# Mutating an antibody Fv against a mycobacterial integrase

The target is a tyrosine-type recombinase/integrase from Mycobacterium, possibly a single domain of it: YPKQPPRPAGDDVWQAALAKADRRIELMIRLAGEAGLRRAEAAQAHTGDLMDGGLLLVHGKGGKRRIVPISDYLAALIRDTPHGYLFPNGTGGHLTAEHVGKLVSRALPGDAT

The starting antibody Fv is: VH: EVKLQESGGGLVQPGGSLKLSCATSGFTFSYYEMYWVRQTPEKRLEWVAYINPDGDNKYYPDTVKGRFTISRDNAKNTLYLQMSRLKSEDTAMYYCARGEDTFGMDYWGQGTTVTVSS VL: DIVLTQSPSSLSASLGDTITITCHASQNIWIFVSWYQQKPGNIPKLLIYKASNLHTGVPSRFSGSGSGTGFTLTISSLQPEDIATYYCQQNFEYPSTFGGGTKLEIK

Predicted complex (target, then binder):
Amino acid sequence: YPKQPPRPAGDDVWQAALAKADRRIELMIRLAGEAGLRRAEAAQAHTGDLMDGGLLLVHGKGGKRRIVPISDYLAALIRDTPHGYLFPNGTGGHLTAEHVGKLVSRALPGDAT
Amino acid sequence: EVKLQESGGGLVQPGGSLKLSCATSGFTFSYYEMYWVRQTPEKRLEWVAYINPDGDNKYYPDTVKGRFTISRDNAKNTLYLQMSRLKSEDTAMYYCARGEDTFGMDYWGQGTTVTVSS
Amino acid sequence: DIVLTQSPSSLSASLGDTITITCHASQNIWIFVSWYQQKPGNIPKLLIYKASNLHTGVPSRFSGSGSGTGFTLTISSLQPEDIATYYCQQNFEYPSTFGGGTKLEIK
């Protein structure tokens, strides 16, 4: 793996989870921790949301949207993802927010449910 | 070949109801966001409904919210628009269209005309 | 709601001309503009998405530019088949909204 960027200070839980994560779980954790996405926002993430200049379109509640900055590393992870939803459900949609929440919760040391 | 075909339009009195259908073929319907867009007699385009691939996220503009309901049947490759409490300003050509995220509406149907008149 | 204002509302030009159509958004929508062409008697067709990307099969004489609140559709070397009404649409947030259209006529 390429060298990962440093996490924000105070993120011991995130660093431990990243050390053990597969690529999909790493994406979920970085979207939540670095970009501040809620579970429902991460679940809807799409490769078409990536913009030039390290910006990501976030699909918020009620059809509201915002632009957030992301690291070059996270942008590269998204860019390397096959076209479509970052977390596909296999039938054309994406994983539920609940499913994403379970996966992230299980990847974090100490239950953060 | 991607195909979309609307049906169910017609003449209806104010306060009435109609259900539009959009039959699709030539693509995996369940992978796409779907839209209803109407074109008024003045040729103005108005978005009227959105539905995500799984059918659990739906959005409407305030002009139709509470009166129109978008739905989809992924097993039948069919999109629907239930319209109720129709007003004269709902008179338009109604198109279904497919989309993906912010990539625009890349395929449109032929449209079905709804006329709301006494 | 985000209002898109197209300018001009109509335009008359000669074959071979280069013309521009503008679309102004009432707030920052970054690059999330699509352009559509509707020829007389036909359905709308996607030309451009995300401000500047040509949809498949669109001739290269069409181009789009802009970001933020100001967007431009440019048609170079006007052809007879370019007679149409052109619409911009914002895809940044719901409700998605369209511009009022620009009717292009060729002398």

All structures and binding effects here come from computation, not experiment. Numbering is sequential along each chain, and antibody residues are marked VH or VL.

The target site offers a hydrophobic patch (M51, L57, I67) beside R65, a polar group (H46, D49, H59, H83), and glycine-rich stretches around G63 and T91. Each mutant is made from and compared with the working design, the best so far.

## VL F32Y and VL Y94P

What happens when one ring gains a hydroxyl and another gives way to proline?

Result: Predicted binding is greatly reduced. VL F32 lies against target M51 and L57, while VL Y94 forms a backbone hydrogen bond with target G63. The mutant cannot be placed reliably, so explanations are tentative: the hydroxyl may suit the hydrophobic patch poorly, and proline may distort the loop.

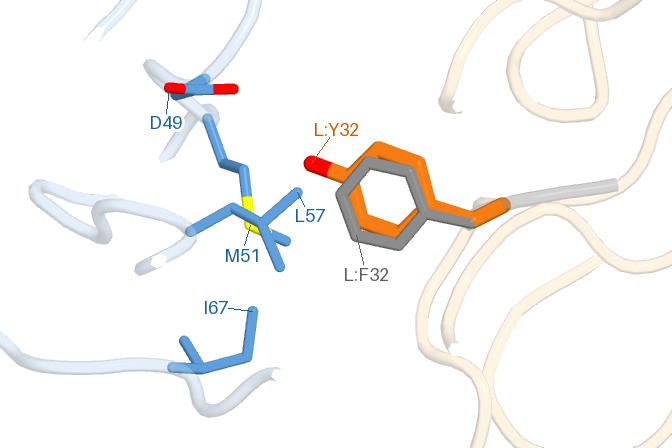
VL F32Y is overlaid on the working design's pose near target M51 and L57, with the old side chain gray, the new orange and the target blue. Throughout, dashed lines are the polar contacts of just the one model drawn; the text counts only contacts that most of the models share.

## VH E33V, VH D54F and VL K50Y

Can three charged residues be traded for more hydrophobic ones?

Result: The trade is computed to be strongly unfavorable. VH E33 only grazes target Y85, but VH D54 hydrogen-bonds to target N89, and VL K50 to the target G48 backbone. No dependable complex emerges, perhaps because the replacements cannot reproduce those bonds.

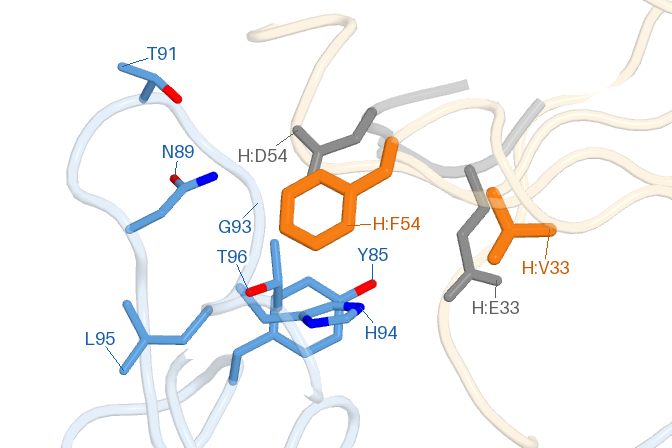
VH D54F and E33V appear with target Y85, N89 and H94.

## VH Y31F and VH E33D

How much do a hydroxyl and a methylene matter?

Result: Removing both is predicted to impair binding severely. VH Y31 rests on target T91 and G92, and VH E33 skims target Y85. With the mutant's placement uncertain, these contacts do not explain so large an effect.

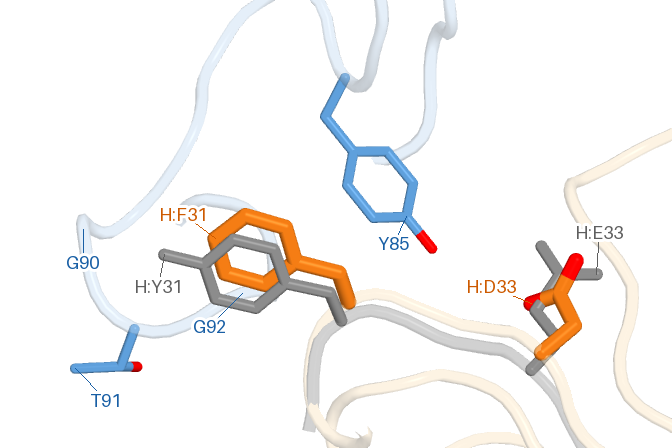
VH Y31F and E33D are shown with target Y85, T91 and G92.

## VH Y31S and VH D54Y

What if one loop loses a tyrosine and its neighbor gains one?

Result: Predicted binding is reduced, and the new contacts are uncertain. Serine probably covers less of target T91 and G92, while tyrosine may be too long to replace the bond from VH D54 to target N89.

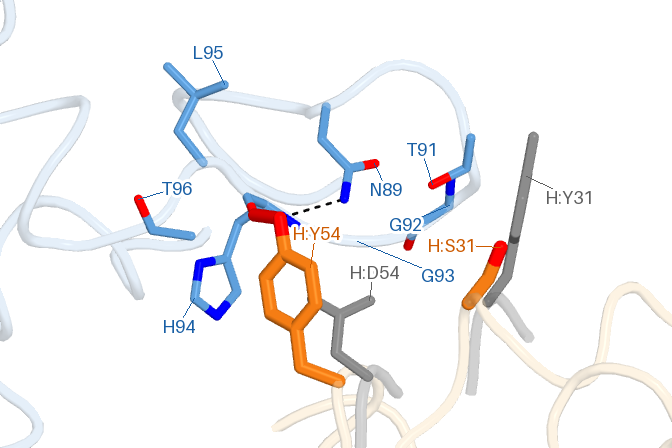
VH D54Y and Y31S appear beside target N89, T91 and G92.

## VH E33D and VL N91E

What follows from shortening one acid and adding another?

Result: Predicted binding is improved, and both mutations enter the working design. VH D33 still only brushes target Y85, and VL E91 keeps the backbone hydrogen bond to target R65. The added negative charge may attract that arginine, but the unchanged contacts do not identify a cause.

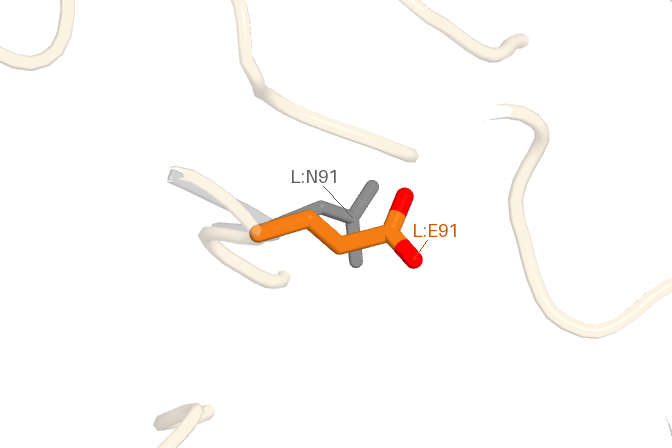
VL N91E is shown, with no target residue close enough to draw.

## VL E91N and VL Y94H

What does restoring the asparagine do alongside a new histidine?

Result: The pair is computed to be unfavorable. VL N91 loses the backbone bond to target R65. VL H94 bonds to that arginine and still touches target G63, but without the backbone bond. VH D101 gains a salt bridge to target R65, yet it and VH E100 stop packing against target H46. The losses apparently outweigh the gains.

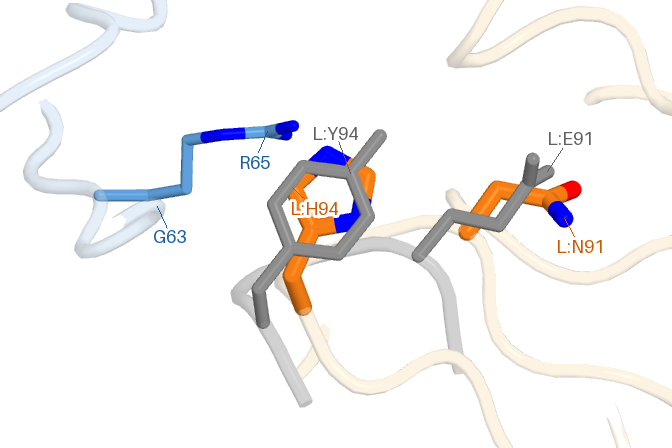
VL Y94H and E91N are drawn with target G63 and R65.

## VH D54N and VH T102N

How does the site receive two asparagines?

Result: They are predicted to impair binding. VH N54 leaves target N89 for target H94, and VH N102 bonds to target D49, where threonine made only glancing contacts nearby. Meanwhile VH E100 loses target H46 and VH P53 loses target G92, which may cost more than the new bonds supply.

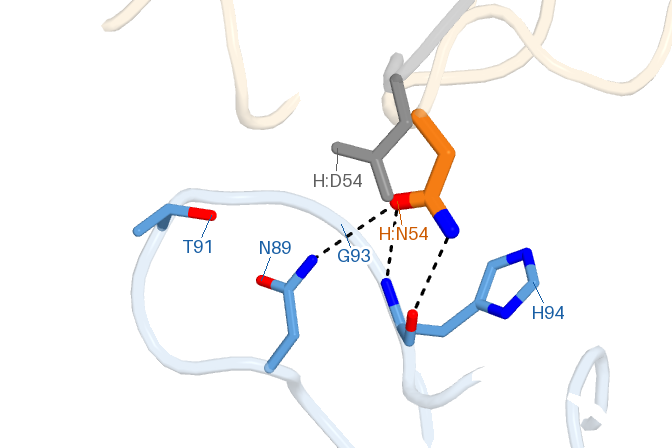
VH D54N appears with target N89 and H94.

## VH Y31G, VL W30L and VL Y94R

Can glycine, leucine and arginine stand in for three aromatics?

Result: Predicted binding is sharply reduced, with no trustworthy arrangement of the complex. VH Y31 covers target T91 and G92, VL W30 covers target M51 and I67, and VL Y94 meets target G63. Losing broad ring surfaces at all three places is a plausible cause.

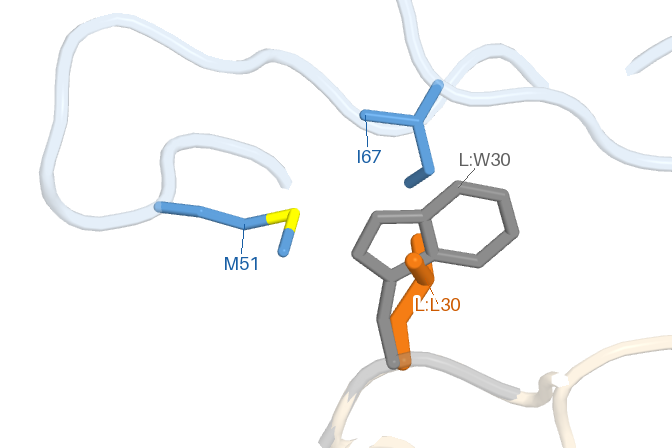
VL W30L is overlaid on the working design's pose beside target M51 and I67.

## VH E100Q, VH F103P and VL F92I

What happens when both CDR3 loops change together?

Result: This mutant is computed to be highly unfavorable, and its position is unresolved. In the working design, VH E100 bonds to target H46 and H83, VH F103 lies on target G48 and H83, and VL F92 contacts target L57, R65 and I67. Lost charge, lost rings or a proline-constrained backbone could each contribute.

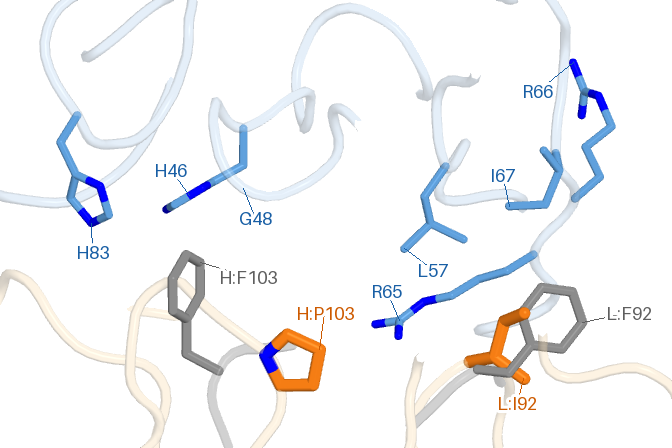
VL F92I and VH F103P are overlaid on the working design's pose near target G48, L57, I67 and H83.

## VH D33N, VH Y59F and VH F103M

What comes of removing a charge, a hydroxyl and a ring?

Result: Predicted binding is reduced. VH N33 remains marginal to target Y85. VH F59 still covers target G62 and G63 but lacks the hydroxyl that bonded to the latter's backbone. VH M103 scarcely reaches target H83, where phenylalanine fitted closely. VH S30 and E100 also lose bonds to target T91 and H46, respectively, and a new salt bridge from VH D101 to target R65 seems insufficient compensation.

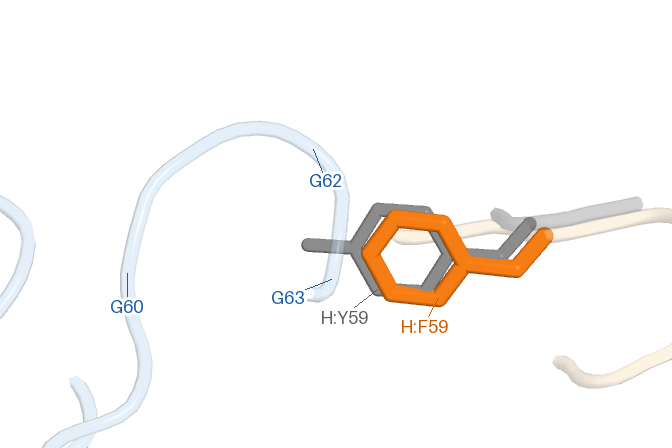
VH Y59F is shown with target G60, G62 and G63.

## VH Y59T, VH D101T and VL F32W

How do two threonines and a larger ring fare?

Result: Together they are predicted to impair binding greatly, leaving no reliable picture of the interface. Threonine may be too short to replace VH Y59 at target G63, the bond from VH D101 to target H59 may disappear, and tryptophan may crowd target M51, L57 and I67.

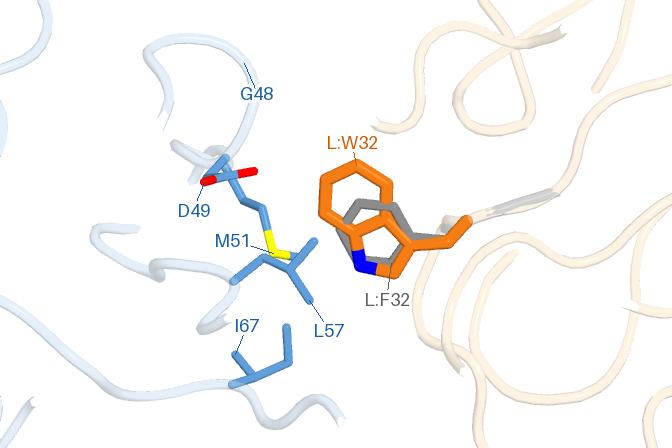
VL F32W is overlaid on the working design's pose near target M51, L57 and I67.

## VL W30L and VL F92D

What do leucine and aspartate do in place of these two rings?

Result: Predicted binding is greatly reduced. VL W30 and F92 together cover target M51, L57 and I67. The mutant's geometry is uncertain, but leucine offers less surface, and a carboxylate probably suits this greasy patch poorly even with target R65 nearby.

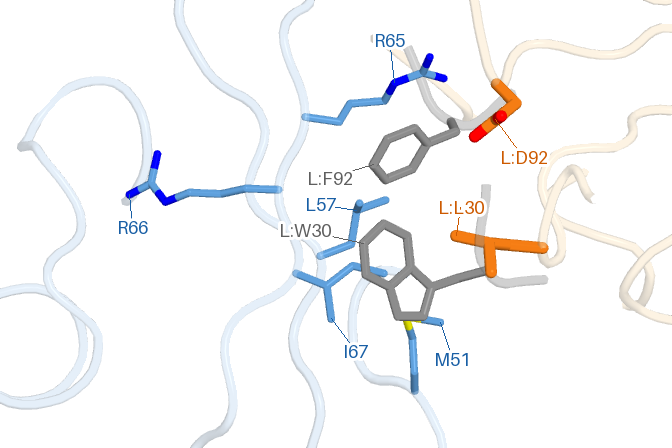
VL W30L and F92D appear with target M51, L57, R65 and I67.

## VH D101N, VL N53K and VL E93D

What if one acid is neutralized, another shortened and a lysine added?

Result: The combination is computed to be favorable and becomes the working design. VH D101 bonds to target H59 but sits near the like-charged target D49. Asparagine instead hydrogen-bonds to that aspartate and rests on target H46 and G48. VL position 53 has no steady contact either way, VL D93 gives up a salt bridge to target K64, and VL Y94 loses its hold on target G63. Relief of repulsion is a reasonable explanation, though no mutation is tested alone.

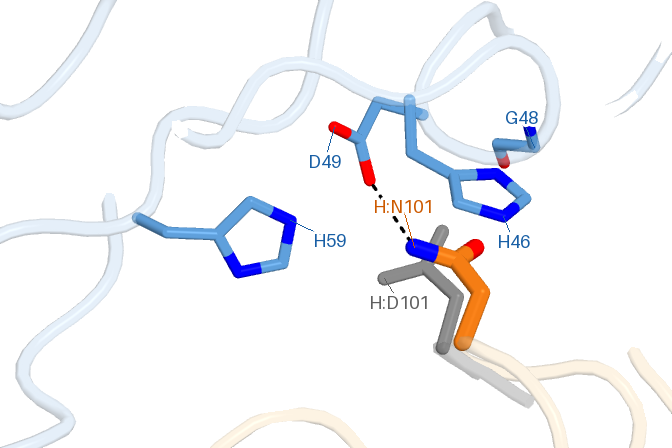
VH D101N is drawn with target H46, G48, D49 and H59.

## VH Y31W and VH F103W

What does enlarging two aromatics do?

Result: It is predicted to impair binding severely. VH W31 keeps target G92 but loses T91, VH W103 keeps target H83 but loses G48, and VH P53 comes away from target G92. The larger rings seem to fit these surfaces less closely.

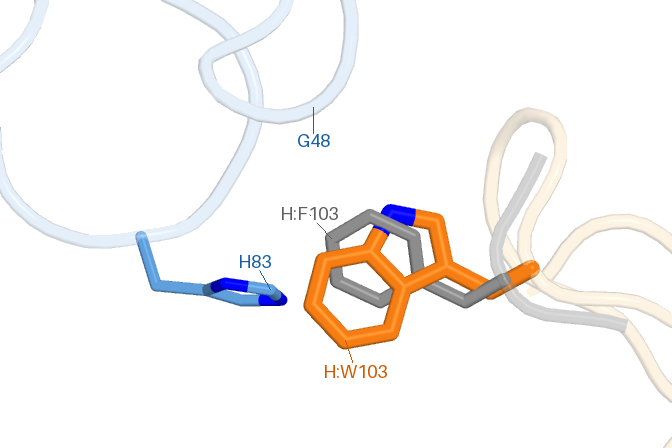
VH F103W appears beside target G48 and H83.

## VL V33L and VL D93S

Do residues with little target contact make a difference?

Result: Predicted binding is improved, and both mutations are kept. VL position 33 has no steady target contact before or after, and serine drops the faint contacts of VL D93 around target K64. VL Y94 settles against target G63 again, while VL F92 loses its backbone bond to target R65. The effect may be indirect, through loop shape, but the contacts leave this open.

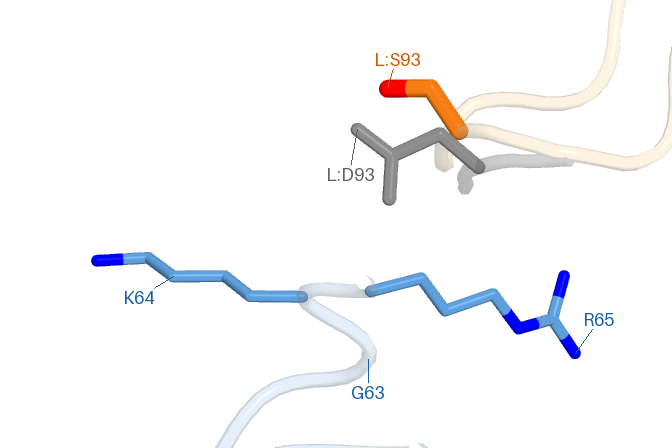
VL D93S is shown with target G63, K64 and R65.

## VH S30L and VH Y31N

What if hydrophobic bulk moves one position along the loop?

Result: The shift is computed to be unfavorable. VH L30 leans on target T91 where serine bonded to its backbone, VH N31 hardly reaches target G92, and VH P53 loses that glycine. Leucine's packing apparently cannot replace the bond and ring together.

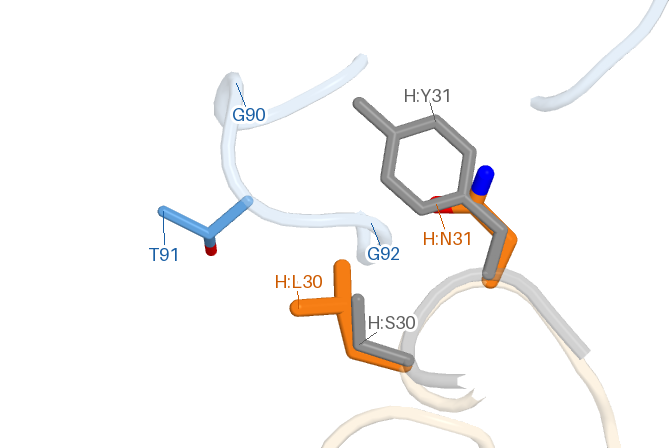
VH S30L and Y31N appear with target G90, T91 and G92.

## The resulting design

The best design overall carries VH E33D and D101N with VL V33L, N53K, N91E and E93S. Its predicted binding is greatly improved over the start, and its interface is modelled with confidence.

Its sequence is: VH: EVKLQESGGGLVQPGGSLKLSCATSGFTFSYYDMYWVRQTPEKRLEWVAYINPDGDNKYYPDTVKGRFTISRDNAKNTLYLQMSRLKSEDTAMYYCARGENTFGMDYWGQGTTVTVSS VL: DIVLTQSPSSLSASLGDTITITCHASQNIWIFLSWYQQKPGNIPKLLIYKASKLHTGVPSRFSGSGSGTGFTLTISSLQPEDIATYYCQQEFSYPSTFGGGTKLEIK

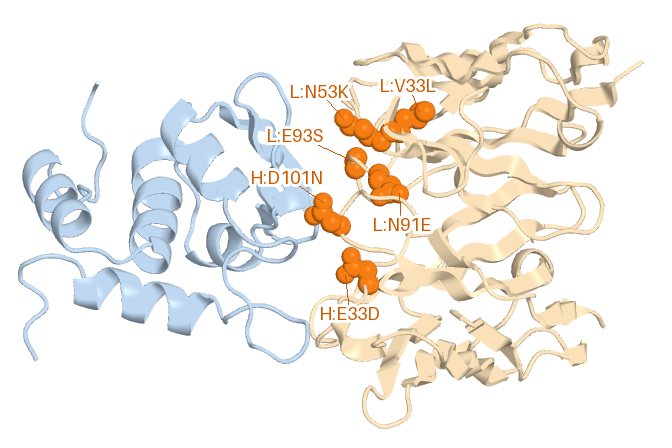
The final complex shows the target pale blue, the antibody pale orange and side chains that differ from the start as orange spheres.

## What does this target want from a binder?

The predictions favor aromatic cover: VL W30, F32 and F92 over target M51, L57 and I67, VH F103 on target G48 and H83, and tyrosines at VH 31, VH 59 and VL 94 along the glycine-rich stretches. They also favor keeping the hydrogen bonds from VH S30 to target T91, VH D54 to target N89, VH E100 to target H46 and H83, and VL K50 to target G48.

The preferred designs place a neutral amide at VH 101 beside target D49 and an acid at VL 91 near target R65. Combinations that remove or enlarge the contacting rings fare poorly, and an extra salt bridge does not guarantee better predicted binding. Because every mutant combines mutations, each single-position preference remains an inference.